# A nanobody against a bacterial DUF2187 protein

The target was a bacterial DUF2187 domain-containing protein, or possibly one domain of it.

Target sequence: MRSKKIKVKAYCPYEIGDKVQFEKGGNVKTMEITDVITETSAKNGTSKFRLELDGWYMLDTNLHEIKIQKP

Starting nanobody: EVQLVESGGRLVRTGGSLRLSCAASGRTSNTVQYGWFRQAPGKEREVVAAIYVSNGATWHADFVKGRFTISRDNAKNTVYLQMNSLKPEDTAVYYCAARVEIAPGTYRDYWGQGTQVTVSS

The target's site comprised strand residues T34, D35, I37, R50, E52, W56, Y57, M58 and D60, and loop residues D54, G55, L63 and H64. At the start, binder Q33, F37, A97, R99 and D109 surrounded target W56, while binder W59 lay against target T34, D54 and G55.

All structures and outcomes here came from computation, and none from an assay. Numbering is sequential along each chain, and residues belong to the binder unless marked as the target's. Each design was made from, and compared with, the template, meaning the best design so far.

## The loops around target W56 and R50

Design 1, S29D+Q33A+Y52K+R108K, had a predicted hold neither firmer nor looser than the starting template's. In CDR2, K52 formed salt bridges with target D35 and E52, where tyrosine had only grazed the latter. In CDR1, A33 gave up glutamine's hydrogen bond to the target G55 backbone and most of its packing against target W56. Gain and loss may have cancelled, and the template was kept.

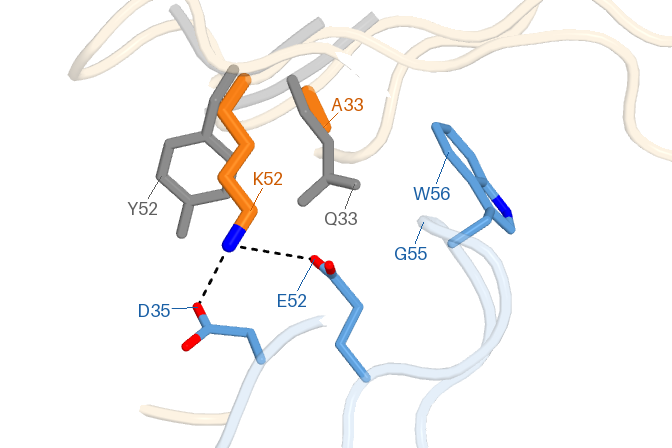
Y52K and Q33A beside target D35, E52, G55 and W56, with old side chains gray, new ones orange and target residues blue. These views use one predicted model apiece and draw its polar contacts as dashes; only those that persist from model to model count as bonds in the text.

Design 2, A97E+R99K+G105Y+Y107F, was predicted to bind far worse. It could not be placed reliably, so its contacts were unknown. In the template's CDR3, A97 and R99 had packed against target W56, and the G105 backbone had hydrogen-bonded to target R50. A carboxylate against the tryptophan ring was one plausible cost.

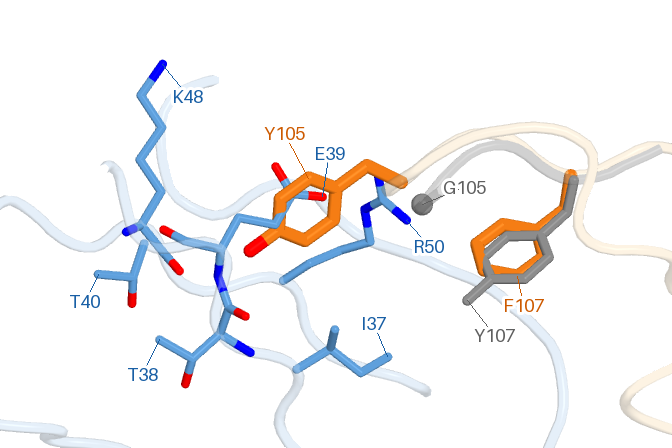
G105Y and Y107F laid onto the template's pose, near target I37, E39, K48 and R50.

In design 3, Y52K+W59Y+R99Q+Y107F appeared to favor predicted binding strongly, and the variant became the template. K52 paired with target D35 and E52 and rested against target I37. Y59 kept the packing on target T34 and G55 but dropped tryptophan's contacts with target E32 and D54. Q99 preserved the hydrogen bond to the target W56 backbone, and F107 settled against target R50 and M58, where tyrosine had made little contact.

Elsewhere, E101 gained a salt bridge to target R50 and Q33 switched its hydrogen bond to the target W56 backbone, while framework E44 and V47 let go of target K29 and Y57. The smaller side chains may have allowed a closer fit, though no single mutation could be credited.

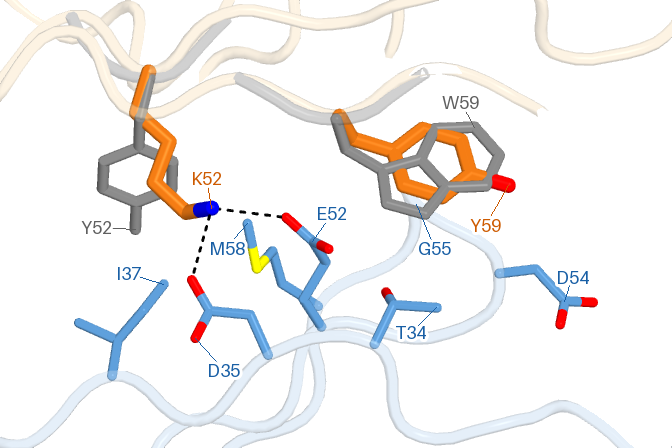
W59Y and Y52K near target T34, D35, I37, E52 and G55, with the old binder laid onto the new pose.

Modelled binding by design 4, Q33I+Y59W+Q99R+F107Y, trailed the template's by a wide margin. I33 still touched target W56 but lost the hydrogen bond, and Y107 hardly reached target R50. With the starting residues back at 59, 99 and 107, K52 left target I37 and E101 lost its salt bridge, suggesting that lysine alone did not sustain the new fit.

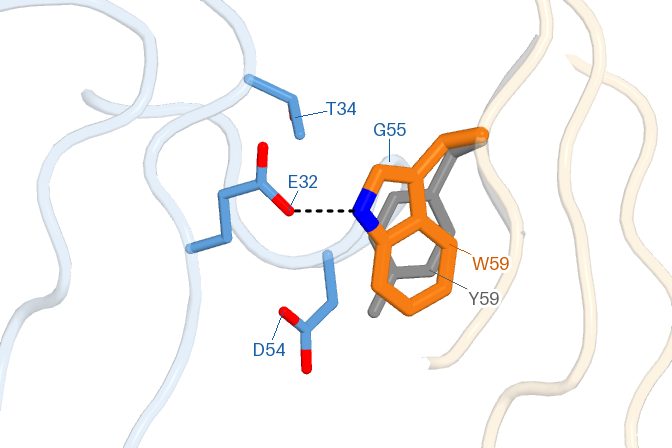
Y59W near target E32, T34, D54 and G55, with the old binder laid onto the new pose.

In design 5, Q33A+S54I+Y59W+F107Y seemed to hurt predicted binding. A33 only brushed target W56, I54 found no steady partner, and W59 spread onto target D54. Y107 hydrogen-bonded to target R50, but E101 lost its salt bridge to that arginine and K52 again left target I37, apparently a poor exchange.

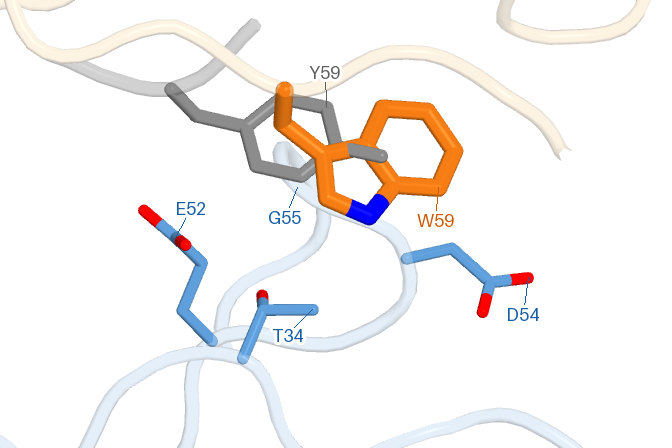
Y59W beside target T34, E52, D54 and G55.

## The pocket for target W56 and the nearby acidic patch

Design 6, Q33I+K52R+A97L+Q99V, had a far looser predicted hold than the template. No dependable pose emerged. Q33, A97 and Q99 had all lined the pocket for target W56. Isoleucine and valine side chains cannot replace glutamine's hydrogen bonds, and leucine may have crowded the ring.

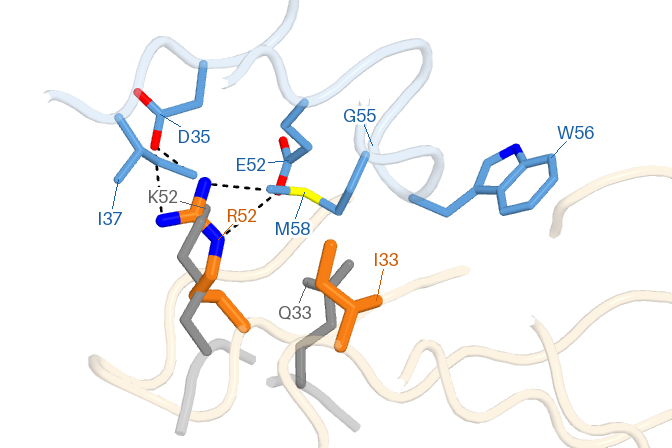
Q33I and K52R beside target D35, I37, E52 and W56.

Design 7, Q33R+G35D+A50G+P104L, was computed to bind much worse. Its placement was also uncertain. Q33, G35 and A50 had bordered target W56, so the mutations probably brought charge to a largely nonpolar pocket while removing a supporting methyl group.

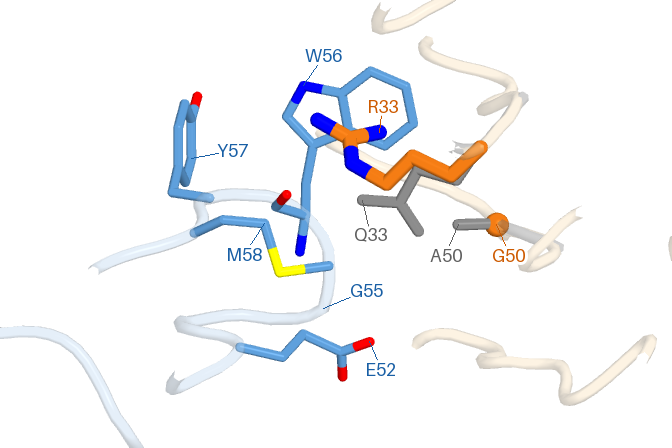
Q33R and A50G laid onto the template's pose, near target E52, G55, W56 and Y57.

In design 8, K52R+Y59R+P104L+F107R appeared to disfavor modelled binding. The pose shifted: R59 paired with target E32, R52 and R107 both paired with target E52, and L104 reached target I37. However, the salt bridges from position 52 to target D35 and from E101 to target R50 disappeared. Matching the acidic surface with arginines apparently did not repay what was displaced.

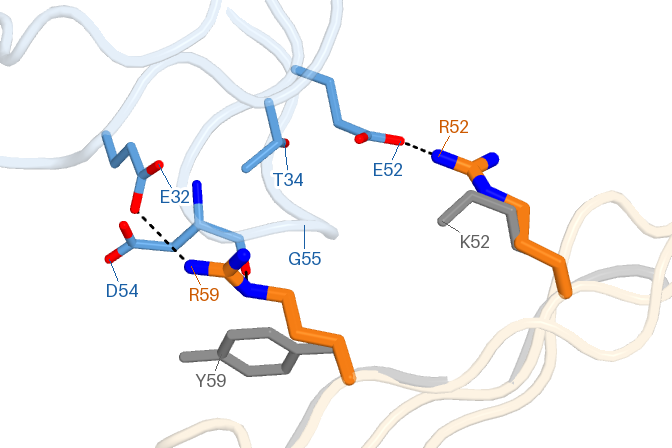
Y59R and K52R near target E32, E52 and D54, with the old binder laid onto the new pose.

Predicted binding by design 9, Y34A+A50K+K52T+E101G, fell far behind the template's. The complex was too uncertain to read. T52 and G101 lacked the charges that had paired with target D35, E52 and R50, and K50 put a long, charged chain where alanine had met target W56. Any of these could have contributed.

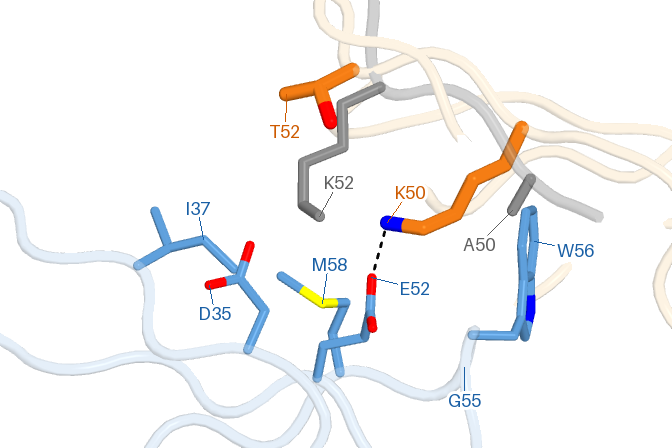
A50K and K52T beside target D35, I37, E52 and W56.

## Around target T34, G55 and W56

In design 10, A57K+Y59W+Q99R+F107Y seemed to hurt computed binding badly. K57 made no lasting contact. W59 regained its hydrogen bond to target E32, but Y107 lost phenylalanine's packing, A50 left target W56 and K52 left target I37. As in design 4, the shared reversions appeared to restore much of the starting arrangement.

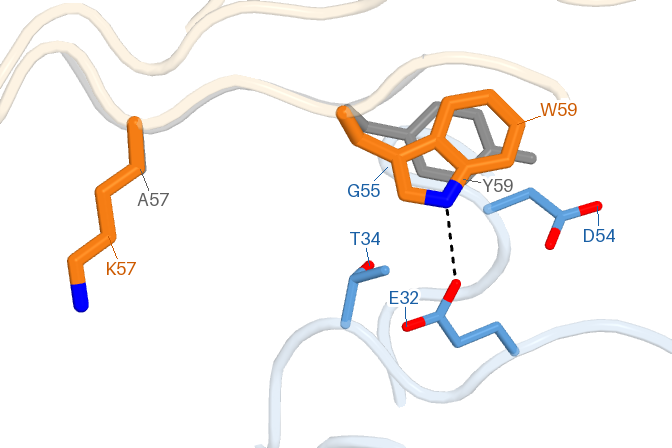
Y59W and A57K with target E32, T34, D54 and G55, the old binder laid onto the new pose.

Design 11, Q33R+G35M+A98L+F107P, had a looser expected hold than the template. R33 formed a salt bridge with target E52 and M35 pressed against target W56, but A50 and A97 lost that ring, perhaps because methionine took up its room. L98 had no stable contact, and P107 only skimmed target M58, where phenylalanine had packed.

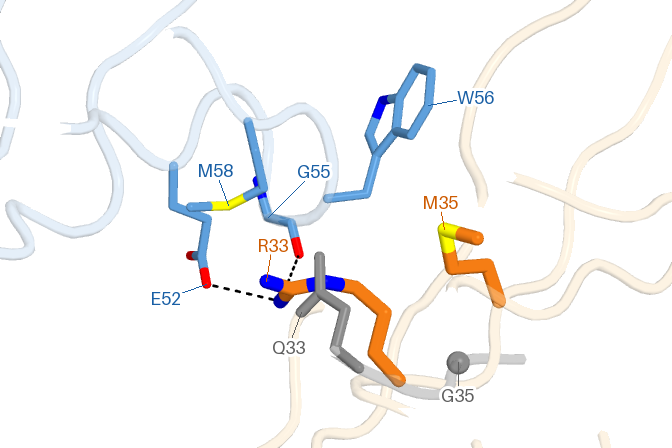
Q33R and G35M beside target E52, G55, W56 and M58.

Design 12, Y34R+Y59F+E101D+P104L, was predicted to bind far worse. F59 kept tyrosine's packing and added target D54, R34 stayed marginal, and L104 had no steady partner. D101, a methylene shorter than glutamate, lost the salt bridge to target R50, and K52 slipped off target I37. Lost reach may have mattered, as may an effect of R34 on the nanobody's own fold.

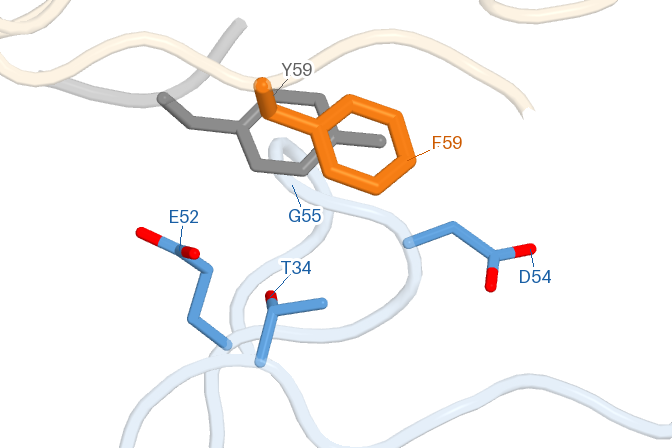
Y59F beside target T34, E52, D54 and G55.

In design 13, S29D+G56D+Y59W+F107Y appeared to disfavor predicted binding. Neither aspartate engaged the target. W59 added packing on target D54, while Y107 kept target M58 but lost target R50. The Q33 hydrogen bond, the E101 salt bridge and K52's contact with target I37 also went, which suggested a poorer overall fit.

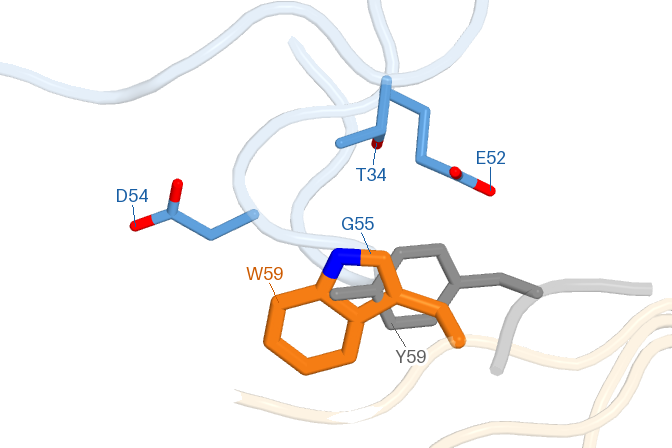
Y59W with target T34, E52, D54 and G55.

## The surface around target M58

Predicted binding by design 14, Q33A+S54I+A57G+T106E, surpassed the template's, and all four mutations were carried forward. A33 lost glutamine's hydrogen bond but stayed against target W56. I54 lightly touched target I37, and G57 and E106 had no steady contacts. K52 and Q99 now packed against target M58, and Q99 hydrogen-bonded to its backbone. Alanine may have made room for this, but only in context, since Q33A had also appeared in designs 1 and 5 without a gain.

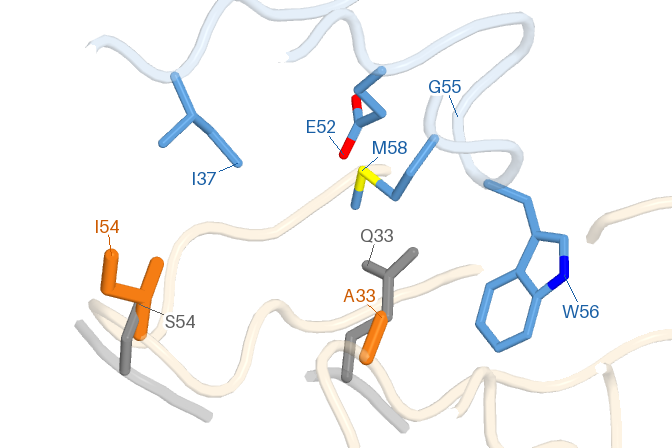
Q33A and S54I beside target I37, W56 and M58.

In design 15, S29D+Y59W+F107Y+R108E seemed to hurt modelled binding relative to the new template. D29 and E108 stayed clear of the target. W59 added packing on target D54, and Y107 kept its packing while hydrogen-bonding to target R50 and D60. The contacts did not explain the decline.

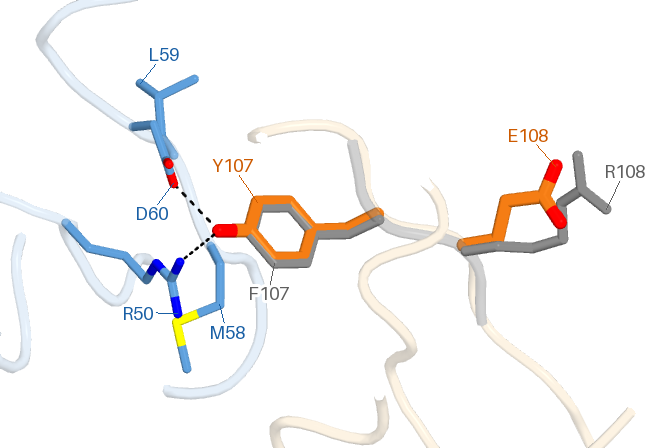
F107Y and R108E with target R50, M58, L59 and D60.

Design 16, A33Q+K52R+Y59W+Q99R, had a far looser computed hold. Q33 and W59 hydrogen-bonded to target G55 and E32, respectively, as at the start. R52 kept the salt bridges but lost lysine's packing on target I37 and M58. R99 also lost target M58, and E101 parted from target R50. Preserving the charge at 52 was apparently not enough to preserve the fit.

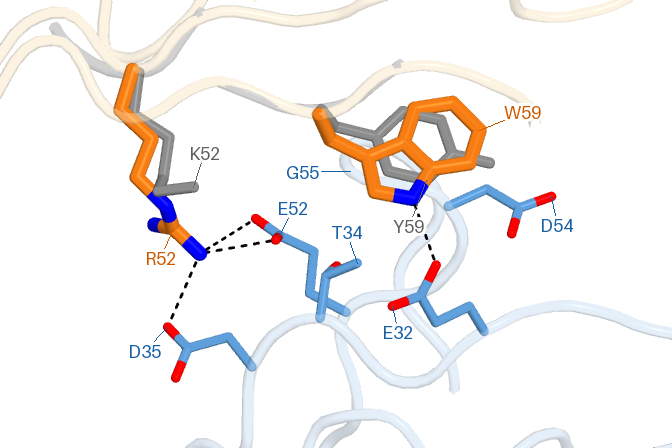
K52R and Y59W near target E32, T34, D35 and E52, with the old binder laid onto the new pose.

Design 17, V32E+A33V+Y34W+G35W, was predicted to bind much worse. No trustworthy pose was found. A33 had sat against target W56, with Y34 and G35 at its fringe, so enlarging all three may have blocked the pocket.

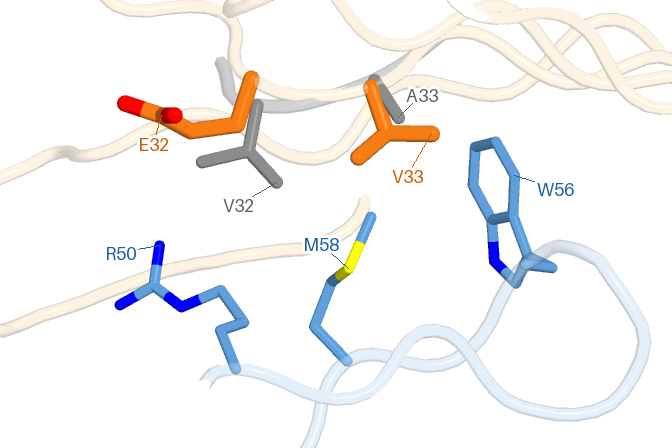
A33V and V32E laid onto the template's pose, near target R50, W56 and M58.

## The whole interface

Design 14 was the best overall, carrying Q33A+Y52K+S54I+A57G+W59Y+R99Q+T106E+Y107F. Its predicted binding was far better than the starting nanobody's, and its interface was modelled with moderate confidence.

Final sequence: EVQLVESGGRLVRTGGSLRLSCAASGRTSNTVAYGWFRQAPGKEREVVAAIKVINGGTYHADFVKGRFTISRDNAKNTVYLQMNSLKPEDTAVYYCAAQVEIAPGEFRDYWGQGTQVTVSS

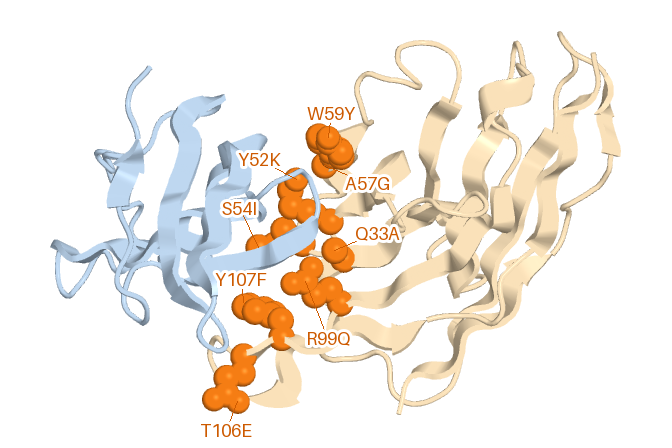
The final complex, with the target pale blue, the binder pale orange and side chains that differ from the start as orange spheres.

The predictions favored a roomy pocket for target W56, built from small A33, G35, A50 and A97, aromatic F37 and hydrogen-bonding D109. Beside it, they favored glutamine at 99 to bond to the backbone of target W56 and M58, and lysine at 52 to pair with target D35 and E52 while packing against target I37 and M58. Glutamate at 101 reached target R50, despite sitting near the like charge of target D60. Phenylalanine at 107 covered target R50 and M58, and tyrosine at 59 covered target T34 and G55.

The predictions disfavored bulky or charged replacements for the small pocket residues, arginine at 52 or 99, shorter side chains at 101, and W59 together with Y107. Because mutations always came in groups, each preference remained an inference. New salt bridges and hydrogen bonds often appeared in designs with weaker predicted binding, and both gains came with added packing on target M58 while the pocket stayed intact.